# Antibody Fv variants against a bacterial DUF2007 domain-containing protein

Sequence of the target, a DUF2007 domain-containing protein: MKKVAVVENRFEADLVRDALEREGISCVIRSYEDTAYDGIYVLQKGWGAILVSEEDEARAEEILQELRRSWRRDR

Starting Fv, with heavy chain (HC) and light chain (LC) each numbered sequentially: VH: QVQLQQSGGGLVQPGGSMKIFCAASGFDFSRAAADWVRQSPEKGLEWVAEILTPLLRGETYYAESVKGRFTITRDDSKSRMSLQMNSLRAEDTGIYYCSGYRENNDYWGQGTTVTVSS VL: DIQLTQTPLSLPVSLGDQASISCRSSQSLLDQDGFNNLHWYLQKPGQSPKLLIYKASNRASGVPDRFSGSGSGTDFTLKISSVEAEDLGVYFCSQDYQPPTFGGGTKLEIK

Modelled complex:
């Protein structure tokens, strides 16, 4: 499993998952929100991560790049 | 072999309109976001417009200098995109390149010259 | 808008020299995923730009390993370890963290 994104909250995580699933890419969301080092982990690693298979990594990164550009242009 | 082939361009008077085209081959254009970038001696390379993939609903973004005057569109069934340019100004003169991003590489068309002059 | 400043504007070299080109951004280009959204292009005379380096340090497909990119945040460098004749032209940095902008270019030319 390869990390392809750091997400700031569940809303971002769900948007990323939705886009990946529409392209047929399975992903895992790993939230650091309620681990043993909750606040420390979030400050150092972000709220959570999106993981995909090695096979899907390149395509997932392309989709994420496009999503991030779209979000930044909305500002 | 990936190729972006451009067509259109030429001379137009200020206030006029022109449409330029970009045709893709050798890759799945529907999975590539696409851009127009122009080049002039005065301003160098200047991004003009972007159109996202159908996955992101083909959303479009424009440089402030062209907003409201230019329209980017794509027709993925024909692997083609176009730029409609209205209310042209002398400042729009330049070489226009289409570009597409796919698999960690950019692909650029050969460029087409648009000249806005009386 | 994010401004990109390239130095030098012109870089005369002899073949086989190392070349180094700087790009400085008015704002950090490092995103939340840990990527620097800074890219390098080469435009040879009479041609369109061609991507060399993406995300600050990754070579695009088909780019020789004598090209390398480094830097993070606001300061970035492109290096050519041993300049060949096919490397001559104008080098541009670009960013796509915000609406895209380009540096003014650096012309690599023979002394």
């Amino acid at each position: 499993m390869k990390k392809v994104a750091v997400v700031e909250n569940r809303f971002e995580a769900d948007l990323v998952r939705d886009a990946l699933e529409r392209e047929g890419i399975s992903c895992v969301i790993r939230s650091y929100e309620d681990t043993a080092y909750d606040g420390i982990y979030v400050l150092q690693k972000g709220w959570g991560a999106i993981l995909v298979s090695e096979e899907d990594e390149a395509r997932a990164e392309e989709i994420l790049q496009e999503l991030r550009r779209s979000w930044r242009r909305d500002r | 072999q990936v190729q972006l082939q451009q067509s259109g361009g030429g001379l137009v008077q200020p206030g006029g309109s022109m449409k330029i085209f970009c045709a893709a081959s050798g890759f799945d254009f529907s999975r590539a976001a696409a851009d127009w970038v122009r080049q002039s001696p005065e301003k160098g390379l200047e991004w003009v417009a972007e159109i996202l993939t159908p996955l992101l609903r083909g959303e479009t973004y424009y440089a402030e200098s062209v907003k409201g005057r230019f329209t980017i569109t794509r027709d993925d069934s024909k692997s083609r995109m176009s730029l409609q340019m209205n209310s042209l100004r002398a400042e729009d003169t330049g070489i226009y390149y289409c570009s597409g991003y796919r698999e960690n590489n950019d692909y650029w068309g050969q460029g087409t010259t648009v000249t806005v002059s009386s | 808008d994010i401004q990109l400043t390239q130095t030098p504007l012109s870089l005369p070299v002899s073949l086989g020299d190392q070349a180094s080109i700087s790009c400085r951004s008015s704002q950090s280009l490092l995103d939340q995923d840990g990527f620097n959204n800074l890219h390098w292009y080469l435009q040879k005379p009479g041609q369109s730009p061609k991507l060399l380096i993406y995300k600050a340090s990754n070579r695009a497909s088909g780019v020789p390993d004598r090209f390398s990119g480094s830097g993070s945040g606001t300061d970035f460098t492109l290096k050519i370890s041993s300049v060949e004749a096919e490397d001559l032209g104008v080098y541009f940095c670009s960013q796509d963290y915000q609406p895209p902008t380009f540096g003014g270019g650096t012309k690599l030319e023979i002394k």

All structures and effects described here came from computational prediction, and none was measured.

## 1. HC Arg31Glu/Arg102Leu

Both arginines lay near the like-charged Arg59 of the target, and HC Arg102 also formed a salt bridge with target Glu62. Replacing them was predicted to impair binding severely, and no reliable complex emerged. Losing the bridge may have outweighed any relief of repulsion, although the changes were not tested separately.

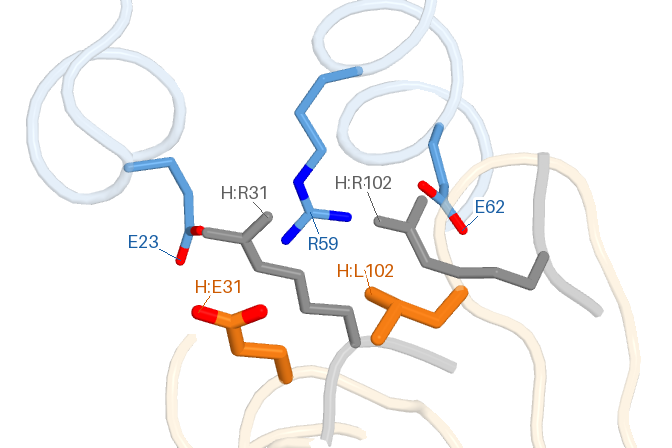
HC Arg31Glu/Arg102Leu near target Glu23, Arg59 and Glu62, with old side chains in gray, new ones in orange and target residues in blue. The close-ups each come from a single predicted structure, whose polar contacts are dashed; only those that persist from model to model count as bonds in the text.

## 2. HC Leu55Phe/Leu56Val

In CDR-H2, HC Leu55 contacted target Arg22, Glu23 and Ile63, while HC Leu56 rested on Glu66 and Leu67. Predicted affinity fell, and the binding mode became uncertain. A bulkier ring or a shorter, branched side chain could each have spoiled the fit.

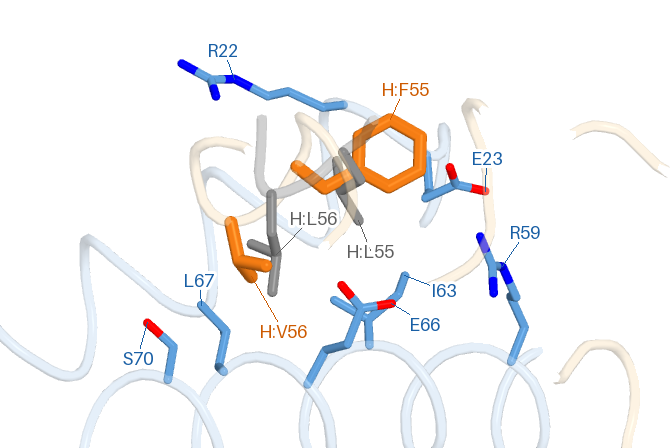
HC Leu55Phe/Leu56Val with target Arg22, Glu23, Ile63, Glu66 and Leu67.

## 3. LC Tyr97His

LC Tyr97, in CDR-L3, lay against target Arg72 and hydrogen-bonded to it through the backbone. Histidine was disfavored by the calculation. No dependable pose was obtained, but the smaller ring may have supplied too little packing in this parent sequence.

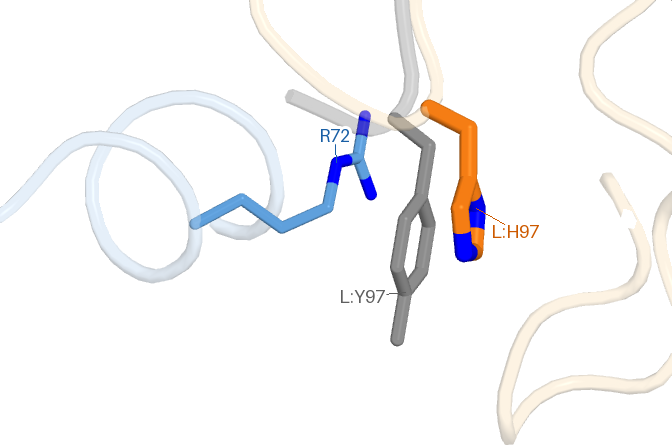
LC Tyr97His beside target Arg72.

## 4. LC Tyr97Arg

The same tyrosine, stacked against target Arg72, was next exchanged for arginine. Predicted affinity dropped sharply. The Fv could not be placed with confidence, plausibly because a positive charge now faced an arginine-rich stretch of the target.

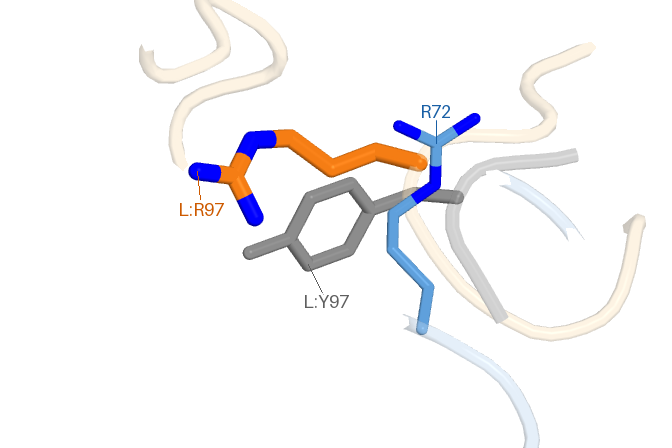
LC Tyr97Arg beside target Arg72.

## 5. HC Ala33Val

HC Ala33, in CDR-H1, only grazed target Glu66 and Arg69. Valine was predicted to improve binding, and this candidate became the parent sequence. The new side chain packed on Glu66, and LC Gln32 gained a hydrogen bond to target Glu8. The two added methyl groups probably filled spare room against the helix.

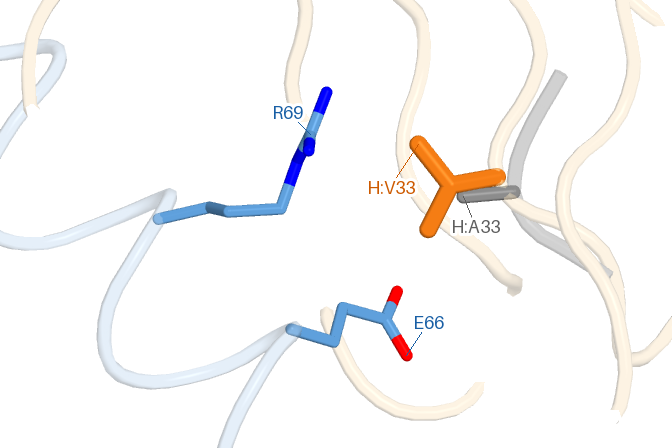
HC Ala33Val with target Glu66 and Arg69.

## 6. HC Arg102His

HC Arg102, in CDR-H3, both packed against target Glu62 and paired with its charge. The change was predicted to weaken binding. Histidine scarcely reached Glu62, and LC Asp96 lost its packing on target Arg69. A short, mostly neutral side chain apparently could not replace the salt bridge.

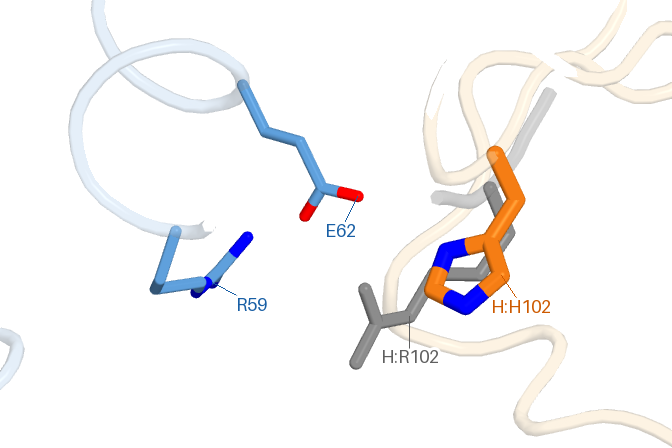
HC Arg102His with target Arg59 and Glu62.

## 7. LC Asp33Trp

LC Asp33, in CDR-L1, touched target Ala5, hydrogen-bonded to the Val6 backbone and formed a salt bridge with Arg68. Tryptophan was strongly disfavored by the calculation and left no credible pose. A large, uncharged ring was presumably ill suited to this polar site.

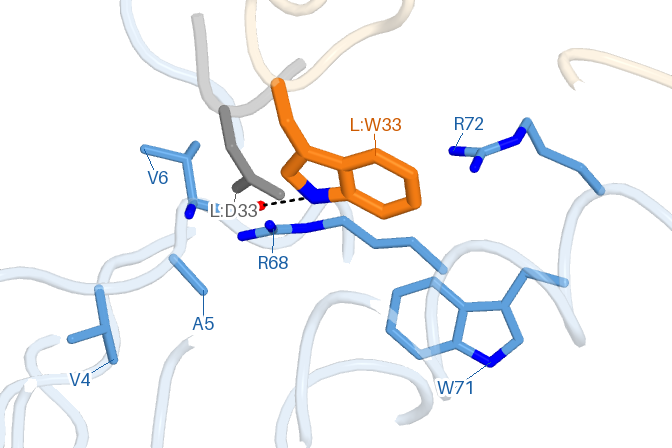
LC Asp33Trp with target Ala5, Val6, Arg68 and neighboring residues.

## 8. HC Leu52Phe

HC Leu52, in CDR-H2, sat against target Glu66 and Ser70. With phenylalanine, predicted affinity rose, and the change was carried forward. The ring packed on Arg69 and Ser70, and HC Glu50, Leu55 and Tyr101 gained packing contacts, although two LC contacts were lost. An aromatic face likely suited the long side chain and flat guanidinium group of target Arg69.

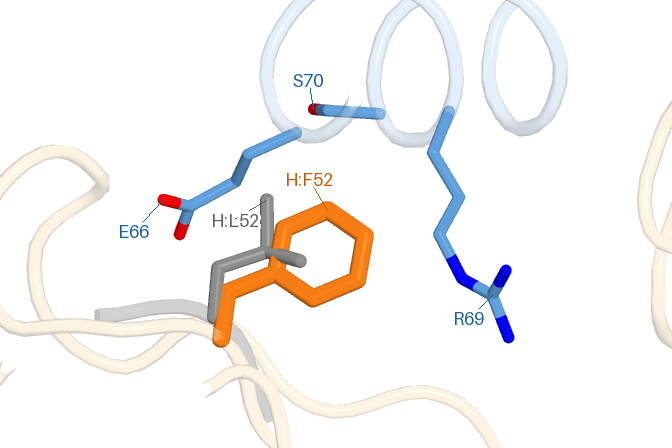
HC Leu52Phe with target Glu66, Arg69 and Ser70.

## 9. HC Arg102Trp

HC Arg102, still paired with target Glu62, was replaced by tryptophan. The calculation disfavored this candidate. The indole made little contact with Glu62, and HC Arg31 switched its salt bridge from target Glu23 to Glu62. As with histidine, the result suggested that charge and reach mattered more here than ring surface.

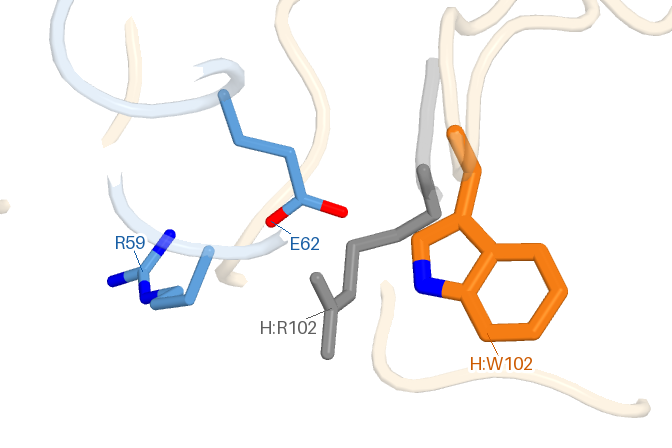
HC Arg102Trp with target Arg59 and Glu62.

## 10. HC Thr53Lys

HC Thr53 packed on target Glu66 and hydrogen-bonded to it through both backbone and side chain. Lysine was predicted to weaken binding greatly, and no trustworthy pose was found. Despite its complementary charge, it was probably too long for a site arranged around a small hydroxyl-bearing residue.

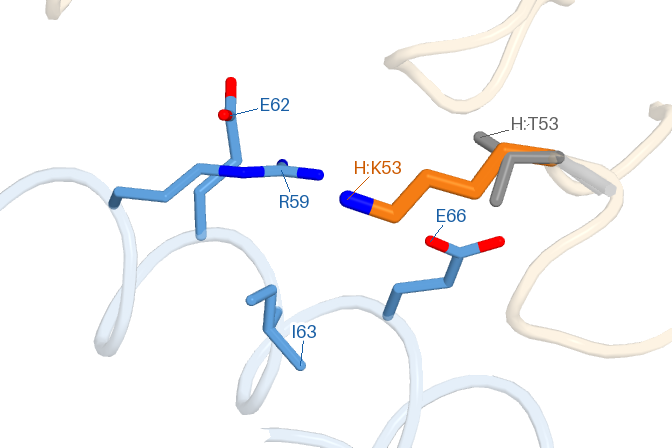
HC Thr53Lys, laid onto the parent's pose, with target Arg59, Glu62, Ile63 and Glu66.

## 11. HC Thr53Ile/LC Asp31Leu

HC Thr53 held target Glu66 through its hydrogen bonds, whereas LC Asp31 only brushed target Arg72. Predicted affinity fell steeply, and the complex was poorly defined. Isoleucine lacks the hydroxyl that bonded to Glu66, a likely cause, but removal of the LC charge could also have contributed.

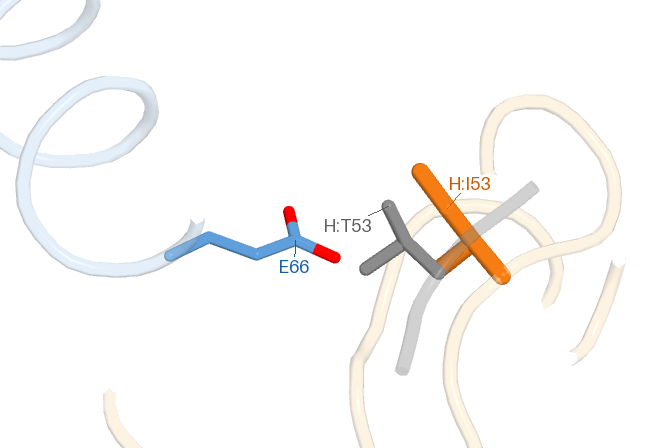
HC Thr53Ile, laid onto the parent's pose, beside target Glu66.

## 12. LC Asn37Tyr/Gln98Ser

LC Asn37 made marginal contact with target Arg72, as did LC Gln98 with Arg72 and Arg73. The pair was predicted to strengthen binding and entered the parent sequence. LC Tyr37 packed on Arg72 and hydrogen-bonded to it, while LC Ser98 remained peripheral. HC Val33 gained packing on target Arg69, and HC Glu50 and Phe52 on Arg73, although a few other contacts lapsed. The tyrosine offered the more obvious explanation, but neither change was isolated.

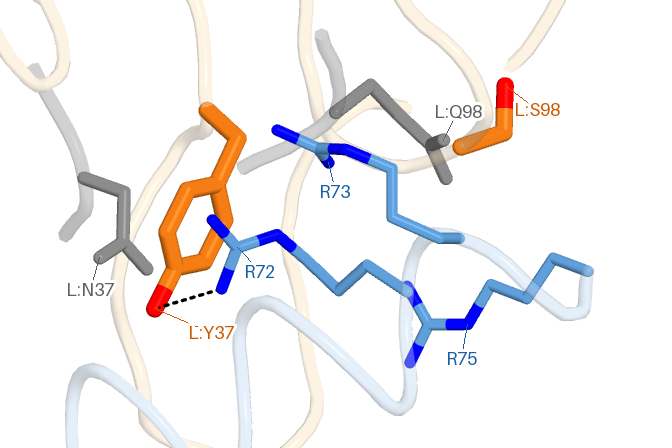
LC Asn37Tyr/Gln98Ser with target Arg72, Arg73 and Arg75.

## 13. HC Leu56Met

HC Leu56 lay on target Glu66 and Leu67. Methionine left predicted affinity essentially unchanged and was not retained. It made the same contacts, as might be expected of a flexible hydrophobic residue of similar size.

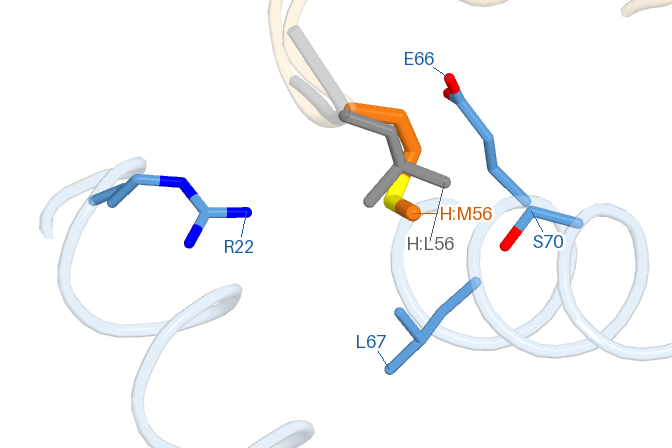
HC Leu56Met with target Arg22, Glu66, Leu67 and Ser70.

## 14. HC Thr53Ser/Leu56Met

This candidate altered two neighbors of target Glu66: the hydrogen-bonding HC Thr53, and HC Leu56, which also touched target Leu67. The calculation showed no clear preference, so the parent sequence was kept. Serine preserved both hydrogen bonds but not the packing, and methionine behaved as before. The hydroxyl therefore seemed more important than the methyl group of threonine.

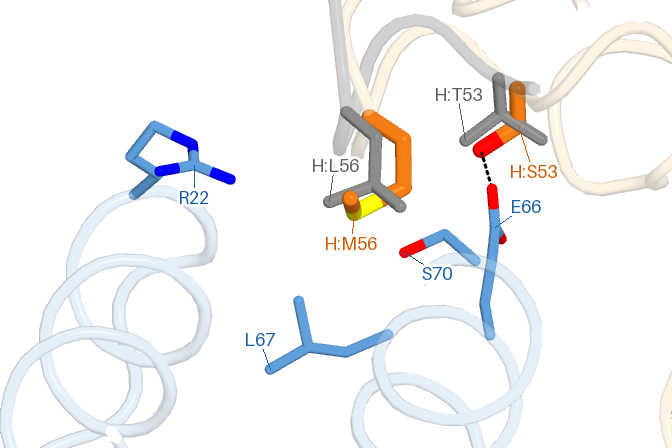
HC Thr53Ser/Leu56Met with target Arg22, Glu66, Leu67 and Ser70.

## 15. LC Tyr97His

In the current parent sequence, LC Tyr97 directed its packing and backbone hydrogen bond to target Arg75 instead of Arg72. Histidine was now about neutral for predicted binding and was not adopted. Its backbone bonded to target Arg73, and LC Asp96 gained a salt bridge to Arg69, while some packing on Arg73 was lost. The contrast with candidate 3 may reflect LC Tyr37 having taken over at target Arg72, though other changes had also accumulated.

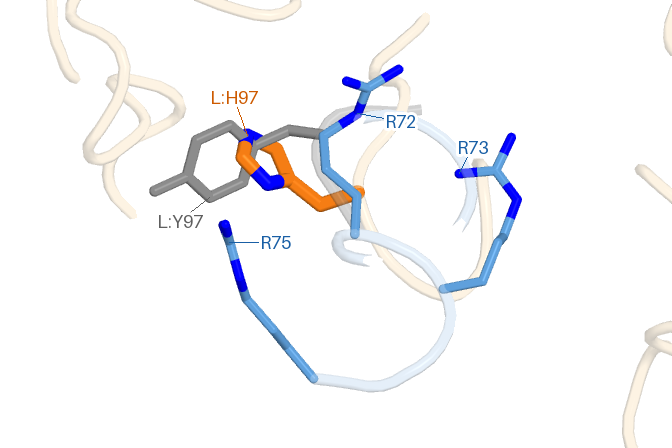
LC Tyr97His with target Arg72, Arg73 and Arg75.

## 16. HC Leu56Glu/LC Tyr97Phe

HC Leu56 covered target Glu66 and Leu67, and LC Tyr97 engaged target Arg75. Together, the changes were predicted to impair binding substantially. HC Glu56 kept contact with Glu66 but lost Leu67, and LC Phe97 only skimmed Arg72 and Arg75. Placing one carboxylate against another was probably costly, although the share due to phenylalanine remained unknown.

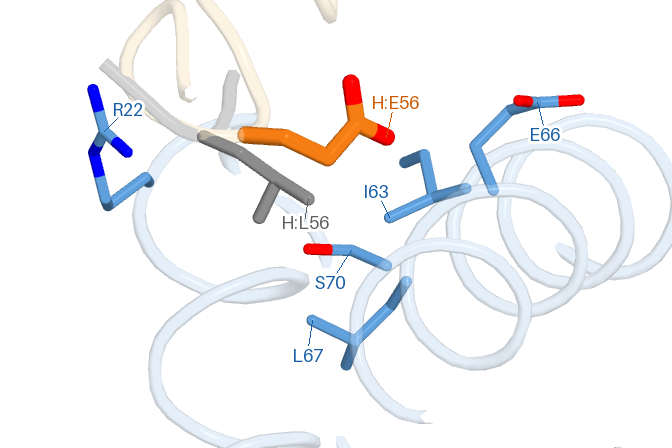
HC Leu56Glu with target Arg22, Ile63, Glu66, Leu67 and Ser70.

## 17. LC Tyr37Ser/Asp96Glu

LC Tyr37 packed on and hydrogen-bonded to target Arg72, while LC Asp96 formed salt bridges with Arg72 and Arg73. This candidate was disfavored by the calculation. Serine hardly touched Arg72, and glutamate bridged Arg69 and Arg72 instead. HC Val33 and Tyr101 lost their packing on target Arg69. Either the missing ring or the longer acid could have been responsible.

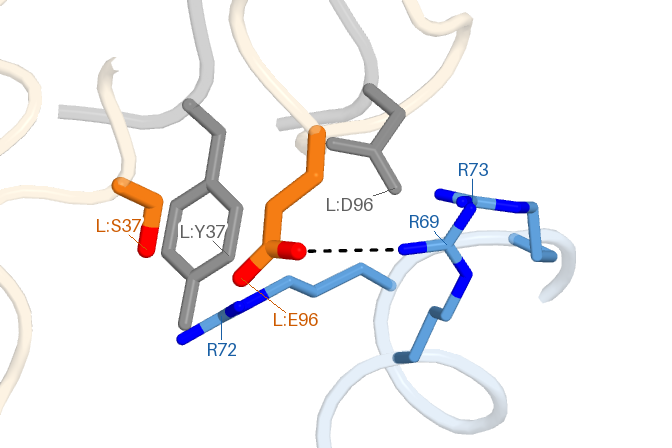
LC Tyr37Ser/Asp96Glu with target Arg69, Arg72 and Arg73.

## The final design and what the predictions favor

Candidate 12 was the best overall, carrying HC Ala33Val/Leu52Phe and LC Asn37Tyr/Gln98Ser. Its predicted binding was far better than that of the starting Fv, and its interface was modelled with moderate confidence.

Final sequence: VH: QVQLQQSGGGLVQPGGSMKIFCAASGFDFSRAVADWVRQSPEKGLEWVAEIFTPLLRGETYYAESVKGRFTITRDDSKSRMSLQMNSLRAEDTGIYYCSGYRENNDYWGQGTTVTVSS VL: DIQLTQTPLSLPVSLGDQASISCRSSQSLLDQDGFNYLHWYLQKPGQSPKLLIYKASNRASGVPDRFSGSGSGTDFTLKISSVEAEDLGVYFCSQDYSPPTFGGGTKLEIK

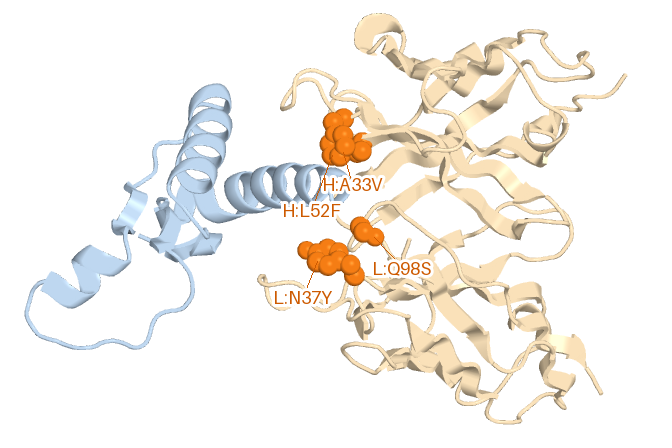
The final complex, with the target in pale blue, the Fv in pale orange and side chains that differ from the start as orange spheres.

The modelled interface rested mainly on the target helix running through Glu62 to Arg73. At its acidic end, the predictions favored arginine at HC 102 for Glu62 and a small hydroxyl residue, threonine or serine, at HC 53 for Glu66. Hydrophobic packing along the helix was best supplied by valine at HC 33, phenylalanine at HC 52 and leucine or methionine at HC 56.

At the basic end, target Arg69, Arg72 and Arg73 were met by carboxylates at HC 35, HC 50 and LC 96, together with aromatic rings. Tyrosine at LC 37 appeared to suit Arg72, although it was only tested alongside other changes.

The predictions argued against rings at HC 102, lysine at HC 53, arginine at LC 97 and, in the earlier parent where it was tried, tryptophan at LC 33. Less certainly, they discouraged isoleucine at HC 53 and an acid at HC 56. Overall, they favored adding well-fitting packing against the helix while preserving its salt bridges and hydrogen bonds.